A binder that settles on a mix of helix and loop has to cover greasy side chains while finding partners, or leaving water, for the charged groups between them. That was the problem posed by this site on a bacterial DUF2203 family protein, and the binder was a nanobody. All structures and effects on binding described here came from computer prediction, not from laboratory tests.

Target sequence: MPRRHFTPKQANRTLPLVRRIAADILAAGDELRSLGETPPAESVQALRQRIRDLMDELESIGCSWRDWDFETGLVDFPARIDGRPVLLCWRSDEETITWYHTPEGGYAARRPIPADLL

Starting nanobody: QVQLVESGGGLVQAGGSLRLSCAASGRTHLINQVGWFRQAQGKEREFVATIIYLVDKTYYTNSVKGRFTISRDDATNTVYLQMNSLKPEDTAIYYCAADTSLSMRYSDDAEEYDYWGQGTQVTVSS

Computed backbone of the complex, before any changes:
């Protein structure tokens, strides 16, 4: 069974590892954007492969990268709140995971996780 | 900064195959997405297929899924469109286009591609 579900507490305990992976993804993206006129093709390929490997690492933990433009870093964690499937939502500039949304609603519709679940 | 040249078009009977090439030159390391579009006589340009280099993923319009395959060769800076089981409705001018934005999001919108080739004619006879 491929997908793990998190409680908010479990997701927050995982966050130190996820934060490092997210930072490495953003750093590799920044490096790709900063390449000058003469980068070796191998350097471009290695950076793309590094991003793919890091995104696969997040998947193996059970969460998913959601920042398609590689700007801020957004990670979703599958969870259930009140018996309903939701995504816990973390942006890399946030200290902890305190938001969730429905799969349909996305980031724009995120709500605070009830405090008793944190 | 990036030039694209298509080749491989021609006349083929229905059921046949063609392979189109999109050769890139210039600052090719900036390319992150190459798409194929086509325009039939009297119709608007439509999306066919695209490949996103960053995530190494491909996307196809529904009418070509299972028949067309997009691929790339980094050593030659060339993207291919293998077209099998061709039908008369595949007749069109085929264009390749490139985008240099860092993203994992595919685009089927021609306006999001900055660089375009001149096109190559594909004609599929009954």
């Amino acid at each position: 069974m491929p997908r793990r579900h998190f409680t908010p507490k479990q997701a927050n305990r995982t966050l130190p590892l996820v934060r490092r992976i997210a930072a490495d993804i953003l750093a590799a993206g920044d490096e790709l954007r900063s390449l000058g006129e003469t980068p070796p093709a191998e350097s471009v390929q290695a950076l793309r492969q590094r991003i793919r490997d890091l995104m696969d690492e997040l998947e193996s933990i059970g969460c998913s990268w959601r920042d398609w433009d590689f700007e801020t870093g957004l990670v979703d964690f599958p969870a259930r709140i009140d018996g309903r499937p939701v995504l816990l939502c973390w942006r890399s500039d946030e200290e902890t995971i305190t938001w969730y949304h429905t799969p349909e609603g996305g980031y724009a519709a995120r709500r605070p996780i009830p405090a008793d679940l944190l | 900064q990036v030039q694209l040249v298509e080749s491989g078009g021609g006349l083929v009977q229905a059921g046949g195959s063609l392979r189109l090439s999109c050769a890139a030159s210039g600052r090719t390391h900036l390319i992150n997405q190459v798409g194929w579009f086509r325009q039939a006589q009297g119709k608007e340009r439509e999306f066919v297929a695209t490949i996103i280099y960053l995530v190494d993923k491909t996307y196809y319009t529904n009418s070509v899924k299972g028949r067309f395959t997009i691929s790339r060769d980094d050593a030659t800076n060339t993207v291919y469109l293998q077209m099998n089981s061709l039908k008369p409705e595949d007749t069109a001018i085929y264009y390749c286009a490139a985008d240099t934005s860092l993203s994992m999001r595919y685009s089927d919108d021609a306006e999001e591609y900055d660089y375009w080739g001149q096109g190559t004619q594909v004609t599929v006879s009954s």

Residues are numbered sequentially along each chain, without an antibody numbering scheme. Each design was made from the best so far, the incumbent, and compared with it. Edited positions always belong to the binder.

The first design changed I to D at position 31 in CDR1, whose backbone hydrogen-bonded to target R48. The substitution reduced predicted affinity, and no reliable bound structure emerged. The isoleucine side chain may have supported the loop in a way that a charged one could not.

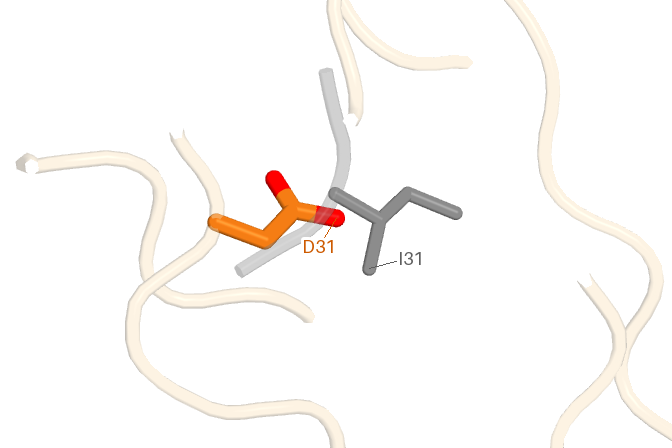
This view of I to D at position 31 has the old side chain in gray and the new in orange, with no target residue (blue in these close-ups) near enough to draw. Throughout, dashed lines are the polar contacts of just the one model drawn; the text follows the consensus of the predictions, so the two can differ.

The next design combined H to L at position 29, M to V at 104 and R to A at 105. In CDR1, H29 had hydrogen-bonded to the backbone of target G36 and rested on E37 and P39. In CDR3, M104 had touched target M55, W68 and F70 and paired backbones with W68, which R105 also touched. With these edits, the binder likely ranked far below the incumbent. Its placement was uncertain, though trimming both CDR3 side chains plausibly uncovered W68.

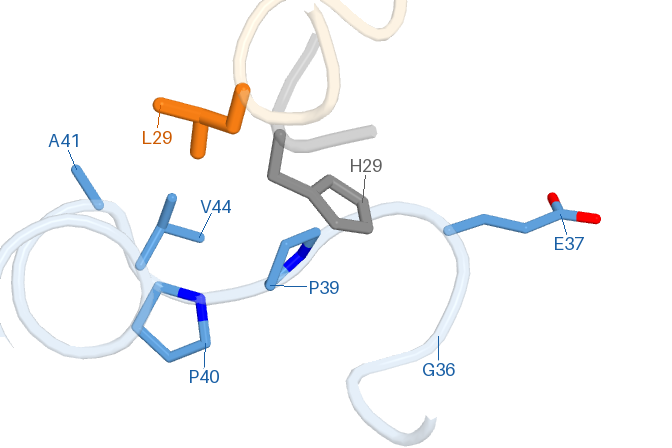
H to L at position 29 is shown beside target G36, E37, P39 and V44.

Another design paired H to V at position 29 with S to R at 101, where the CDR3 serine had no lasting target contact. Carrying both, the binder formed a stronger predicted interaction and became the incumbent. V29 traded the histidine's hydrogen bond for packing on target P39, A41 and V44, and binder L30 reached P39. Binder Y53 and D74 let go of target R48 and Q45, respectively. A small nonpolar residue plausibly suited this patch, but R101, despite making no regular contact, may also have contributed.

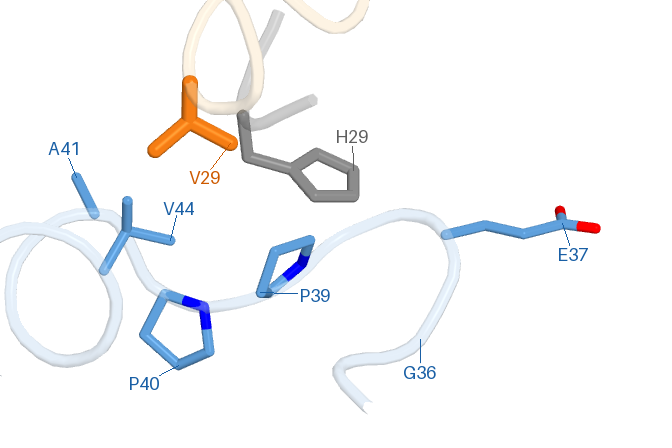
H to V at position 29 appears with target P39, A41 and V44.

Then came N to G at position 32, L to Y at 54 and S to R at 103. N32 had only grazed target R48. L54, in CDR2, had nestled against target R48, I51 and F70, with a backbone hydrogen bond to R52. S103 had hydrogen-bonded to target D69 and the W68 backbone. Predicted binding after these edits was much weaker, with no dependable pose. Larger residues at 54 and 103 may have crowded the interface.

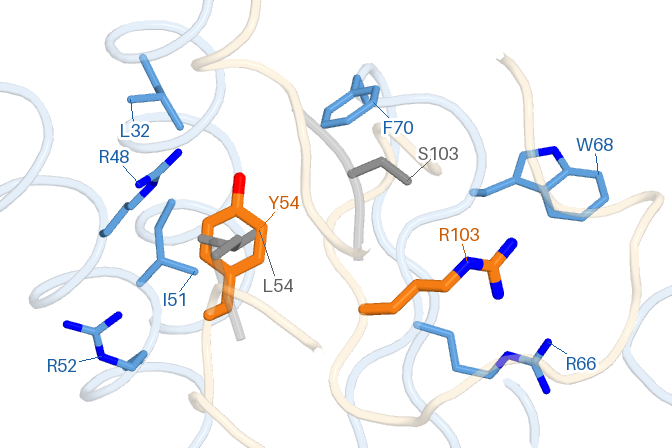
L to Y at position 54 and S to R at 103 are drawn near target R48, I51, W68 and F70.

M to I at position 104 replaced a residue that now lay on target W68 and F70 and still paired backbones with W68. Modelled in complex with the target, this variant seemed a stronger binder, and it became the incumbent. I104 kept those contacts, while binder R27 reached target T38 and the L30 backbone bonded to target R48. The less flexible isoleucine may have steadied CDR3 against the aromatic rings.

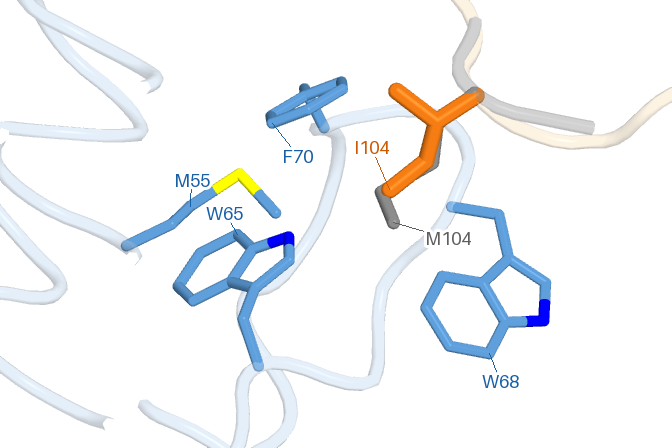
M to I at position 104 is seen against target W68 and F70.

The following design made I to L at position 31, Y to P at 106 and A to P at 110. Of the old residues, only I31 consistently engaged the target, through its backbone bond to R48. Together the edits strengthened predicted binding, and all were carried forward. L31 kept the bond and neither proline gained a regular contact, so the contacts offered no explanation. Prolines restrict the backbone and might have preorganized CDR3.

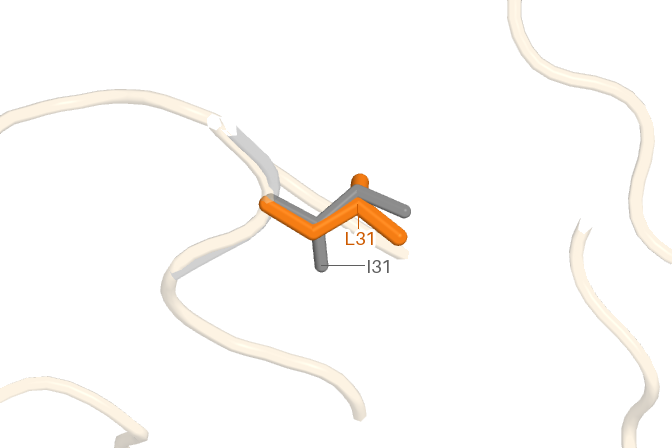
I to L at position 31 is shown with no target residue close enough to draw.

S to T at position 103 altered the residue bonded to target D69 and the W68 backbone. The substitution was roughly neutral for predicted affinity, and serine stayed. Threonine made the same hydrogen bonds, suggesting that an extra methyl was tolerated while the hydroxyl remained.

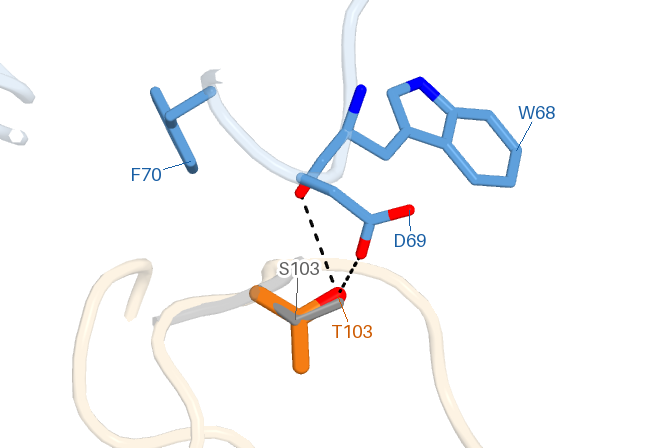
S to T at position 103 sits beside target W68, D69 and F70.

L to F at position 102 enlarged a CDR3 residue resting on target G29, R33 and F70. With this edit, the binder likely ranked below the incumbent. The ring additionally reached target L32 and I51, but binder L30 lost its backbone bond to target R48. Extra bulk may have nudged the binder out of position: touching more did not mean fitting better.

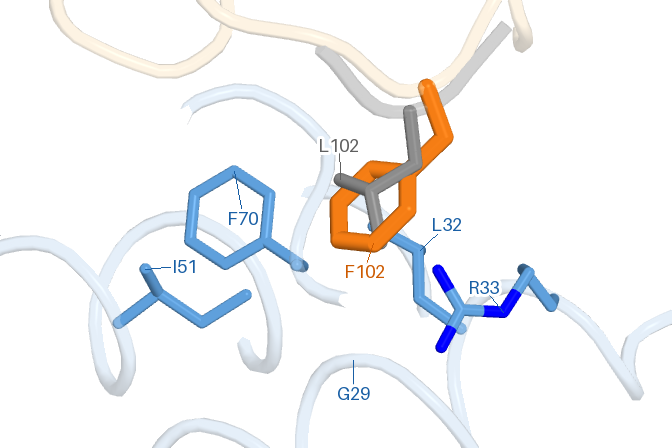
L to F at position 102 appears among target G29, L32, R33, I51 and F70.

L to I at position 30 reshaped the residue that covered target P39 and V44 and bonded to R48. Carrying it, the binder formed a weaker predicted interaction. I30 kept the packing and added target L35, but lost the bond. Binder V29 left target A41, while binder Y53 and the like-charged R72 approached target R48. Branching next to the backbone probably disturbed the seating of CDR1.

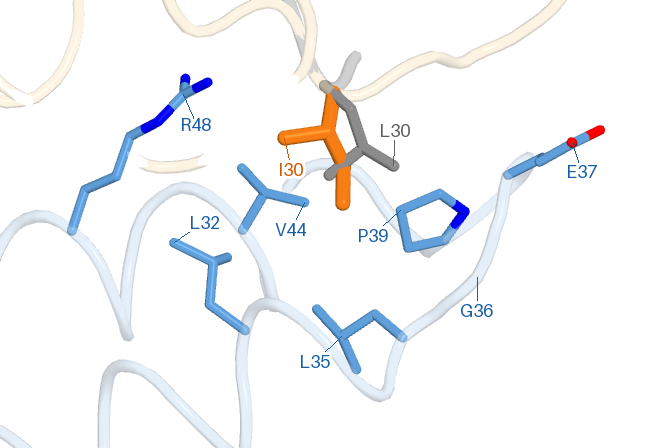
L to I at position 30 is drawn with target L35, P39, V44 and R48.

One design joined R to H at position 27, Y to S at 53 and V to D at 55. R27 had formed a salt bridge with target E37 and touched T38. Y53 had merely brushed target R48 and R52, and V55 target M55. Predicted binding afterwards was much weaker. H27 bonded to the E37 backbone without the salt bridge, S53 and D55 stayed marginal, and binder L30 lost target V44 and R48. New contacts from binder V29 and L102 evidently did not compensate. Losing the charge pair was one plausible cause.

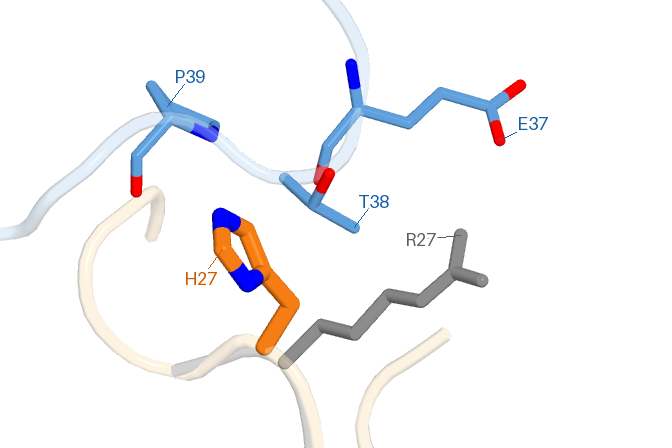
R to H at position 27 is shown next to target E37, T38 and P39.

Next were K to R at position 57, S to N at 103 and I to F at 104. K57 had no persistent contact, whereas S103 and I104 held the target's W68 to F70 loop. The modelled variant seemed a far weaker binder. Its pose shifted: R57 touched target W68, N103 lost the hydrogen bonds, and F104 lay on target L32 and F70 without the backbone pairing. Binder R27 also lost its salt bridge. The larger CDR3 residues may have been unable to sit close enough to that loop.

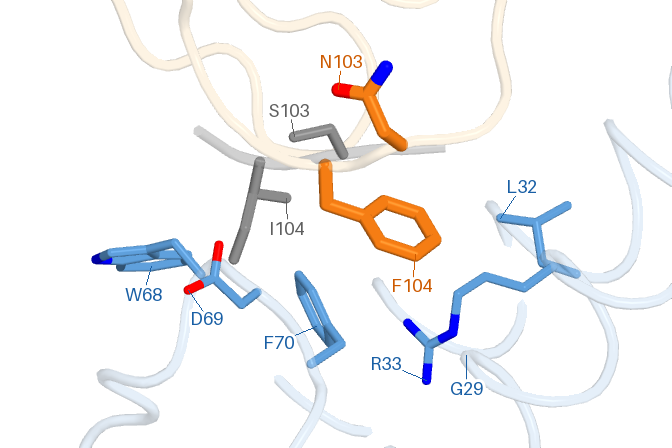
I to F at position 104 and S to N at 103 appear near target L32, W68, D69 and F70, with the old binder laid onto the new pose.

S to L at position 103 came with R to K at 105. Alongside the serine's hydrogen bonds, R105 had rested on target W68 and formed a salt bridge with D69. The pair greatly weakened predicted binding. In a shifted pose, L103 met target R33, K105 touched D69 without a salt bridge, and binder L102 left target G29 and R33. Leucine has no hydroxyl and lysine lacks arginine's flat, stackable tip, so either could have loosened the grip.

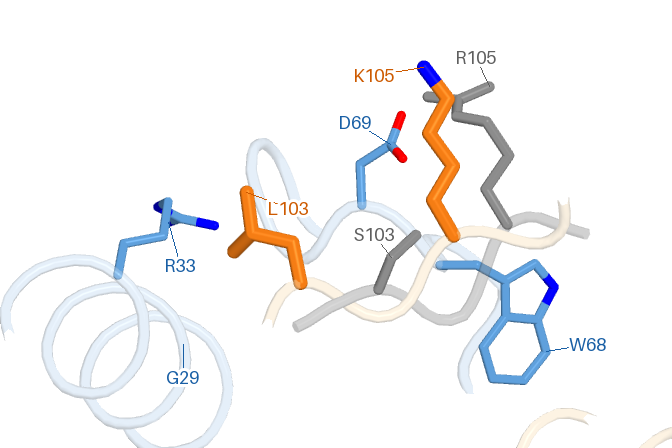
S to L at position 103 and R to K at 105 are drawn with target R33, W68 and D69, the old binder laid onto the new pose.

I to V at position 104 shortened the side chain lying on target W68 and F70. The substitution reduced predicted affinity, although valine kept the same partners and backbone bond. Since methionine had also trailed isoleucine, the spot seemed to favor branching combined with enough length to fill it.

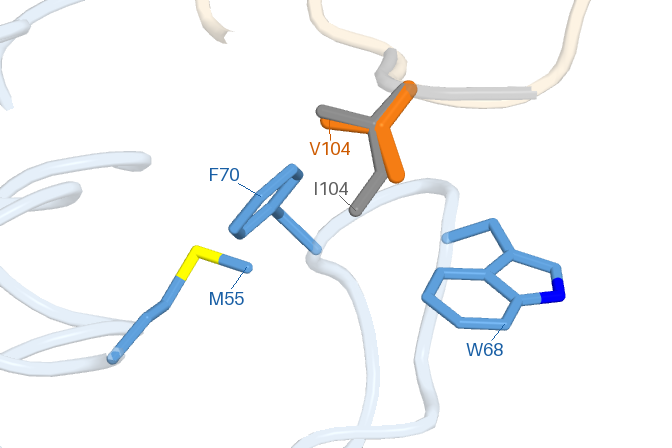
I to V at position 104 is seen beside target M55, W68 and F70.

R to F at position 27 and L to Y at 54 replaced the partner of target E37 and the leucine against target R48, I51 and F70. With both, the binder likely ranked far below the incumbent, and it could not be placed reliably. Phenylalanine cannot form a salt bridge, and tyrosine may have been too large.

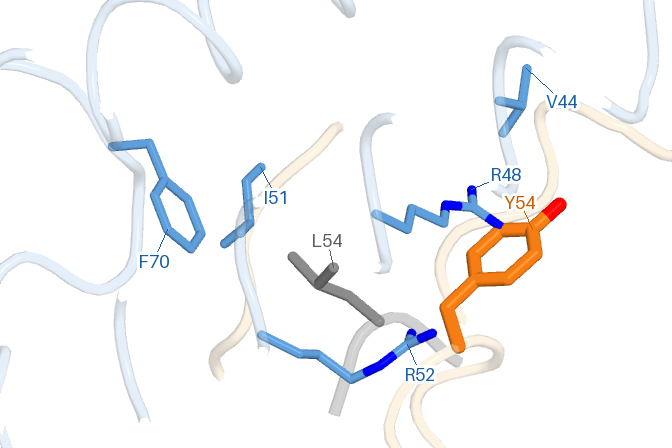
L to Y at position 54 is shown near target R48, I51 and F70, with the variant laid onto the earlier design's pose.

L to T at position 30 accompanied R to L at 101. L30 had engaged target P39, V44 and R48, while R101 only skimmed target D69. Carrying these edits, the binder formed a much weaker predicted interaction. T30 retained only P39, and L101 had no stable contact. Threonine branches like isoleucine and is smaller and polar, so it probably fitted poorly, though removing a positive charge near D69 may also have mattered.

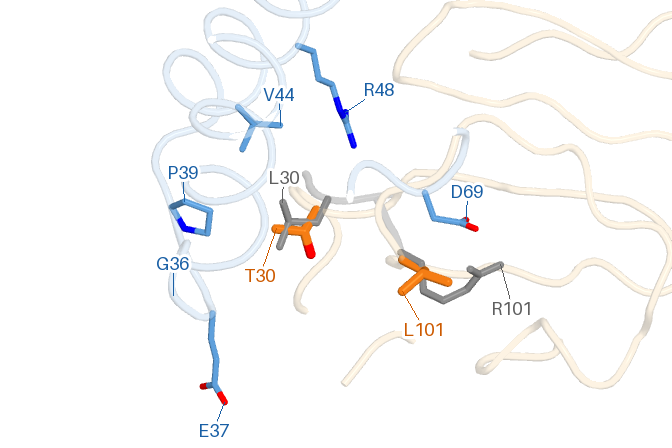
L to T at position 30 and R to L at 101 appear with target P39, V44, R48 and D69.

A further design made L to P at position 30, N to Y at 32 and S to F at 103. L30 had bonded to target R48, which N32 grazed, and S103 to target W68 and D69. Predicted binding was much weaker, and no trustworthy complex emerged. Proline may have bent CDR1, or the new rings may have lacked room.

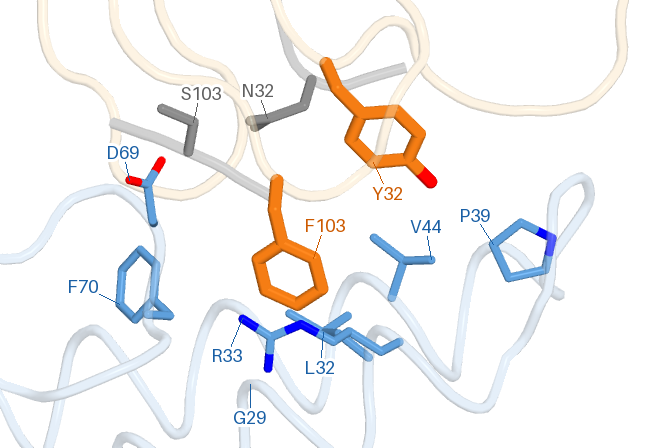
S to F at position 103 and N to Y at 32 are drawn near target R33, P39, V44, D69 and F70.

L to A at position 54 cut back the side chain lying against target R48, I51 and F70. The modelled variant seemed a far weaker binder. A54 kept R48 and the backbone bond to target R52 but no longer reached I51 or F70, and binder L30 lost target V44 and R48. Leucine apparently filled a nonpolar hollow and thereby helped seat CDR1.

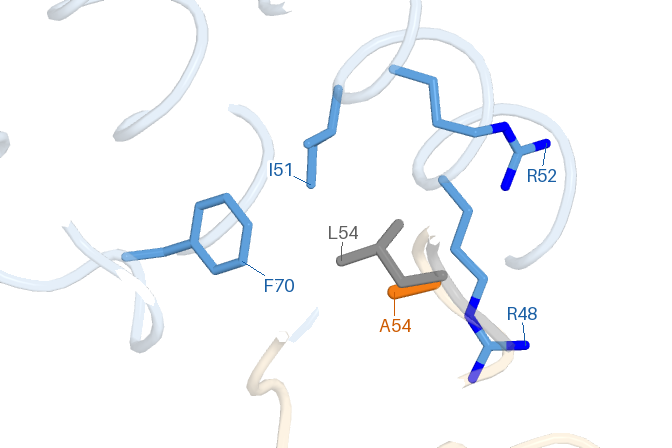
L to A at position 54 is shown with target R48, I51, R52 and F70.

L to S at position 30, L to F at 54 and L to R at 102 replaced leucines that had covered target P39 and V44, I51 and F70, and G29 and R33, respectively. These edits greatly weakened predicted binding and left the pose unresolved. Lost nonpolar cover, crowding at 54 and repulsion between binder R102 and target R33 were all possible causes.

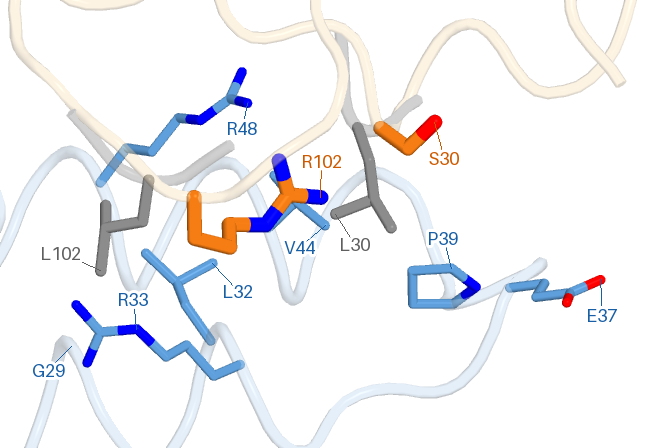
L to R at position 102 and L to S at 30 appear near target R33, P39 and V44, with the variant laid onto the earlier design's pose.

The best design overall carried H to V at position 29, I to L at 31, S to R at 101, M to I at 104, Y to P at 106 and A to P at 110. It was predicted to bind far better than the start, with a confidently modelled interface.

Final sequence: QVQLVESGGGLVQAGGSLRLSCAASGRTVLLNQVGWFRQAQGKEREFVATIIYLVDKTYYTNSVKGRFTISRDDATNTVYLQMNSLKPEDTAIYYCAADTRLSIRPSDDPEEYDYWGQGTQVTVSS

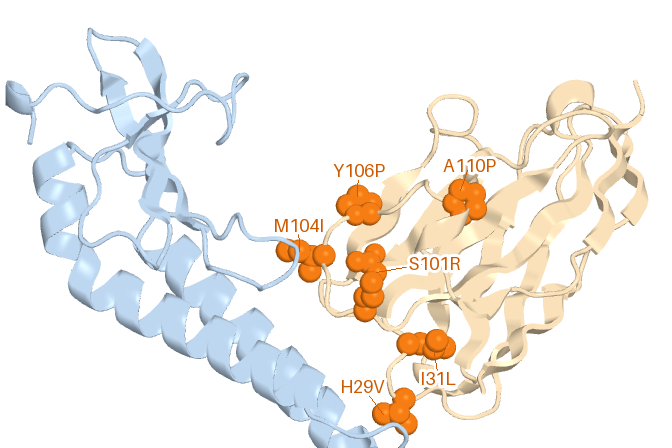
The whole final complex is shown with the target in pale blue, the binder in pale orange and the changed side chains as orange spheres.

For this target, the predictions favored closely fitted aliphatic side chains. Binder L54, L102 and I104 surrounded target F70, V29 and L30 covered the patch from target P39 to V44, and the backbones of binder L30 and L31 held target R48. The favored polar partners were serine or threonine at 103, bonded to target W68 and D69, and, on evidence from combined edits, arginines at 27 and 105 facing target E37 and D69. The predictions argued against shrinking 54 or 104, isoleucine at 30, aspartate at 31 and phenylalanine at 102. Aromatic rings at 54 and larger residues lacking a hydroxyl at 103 also looked worth avoiding, although they were only tried alongside other edits.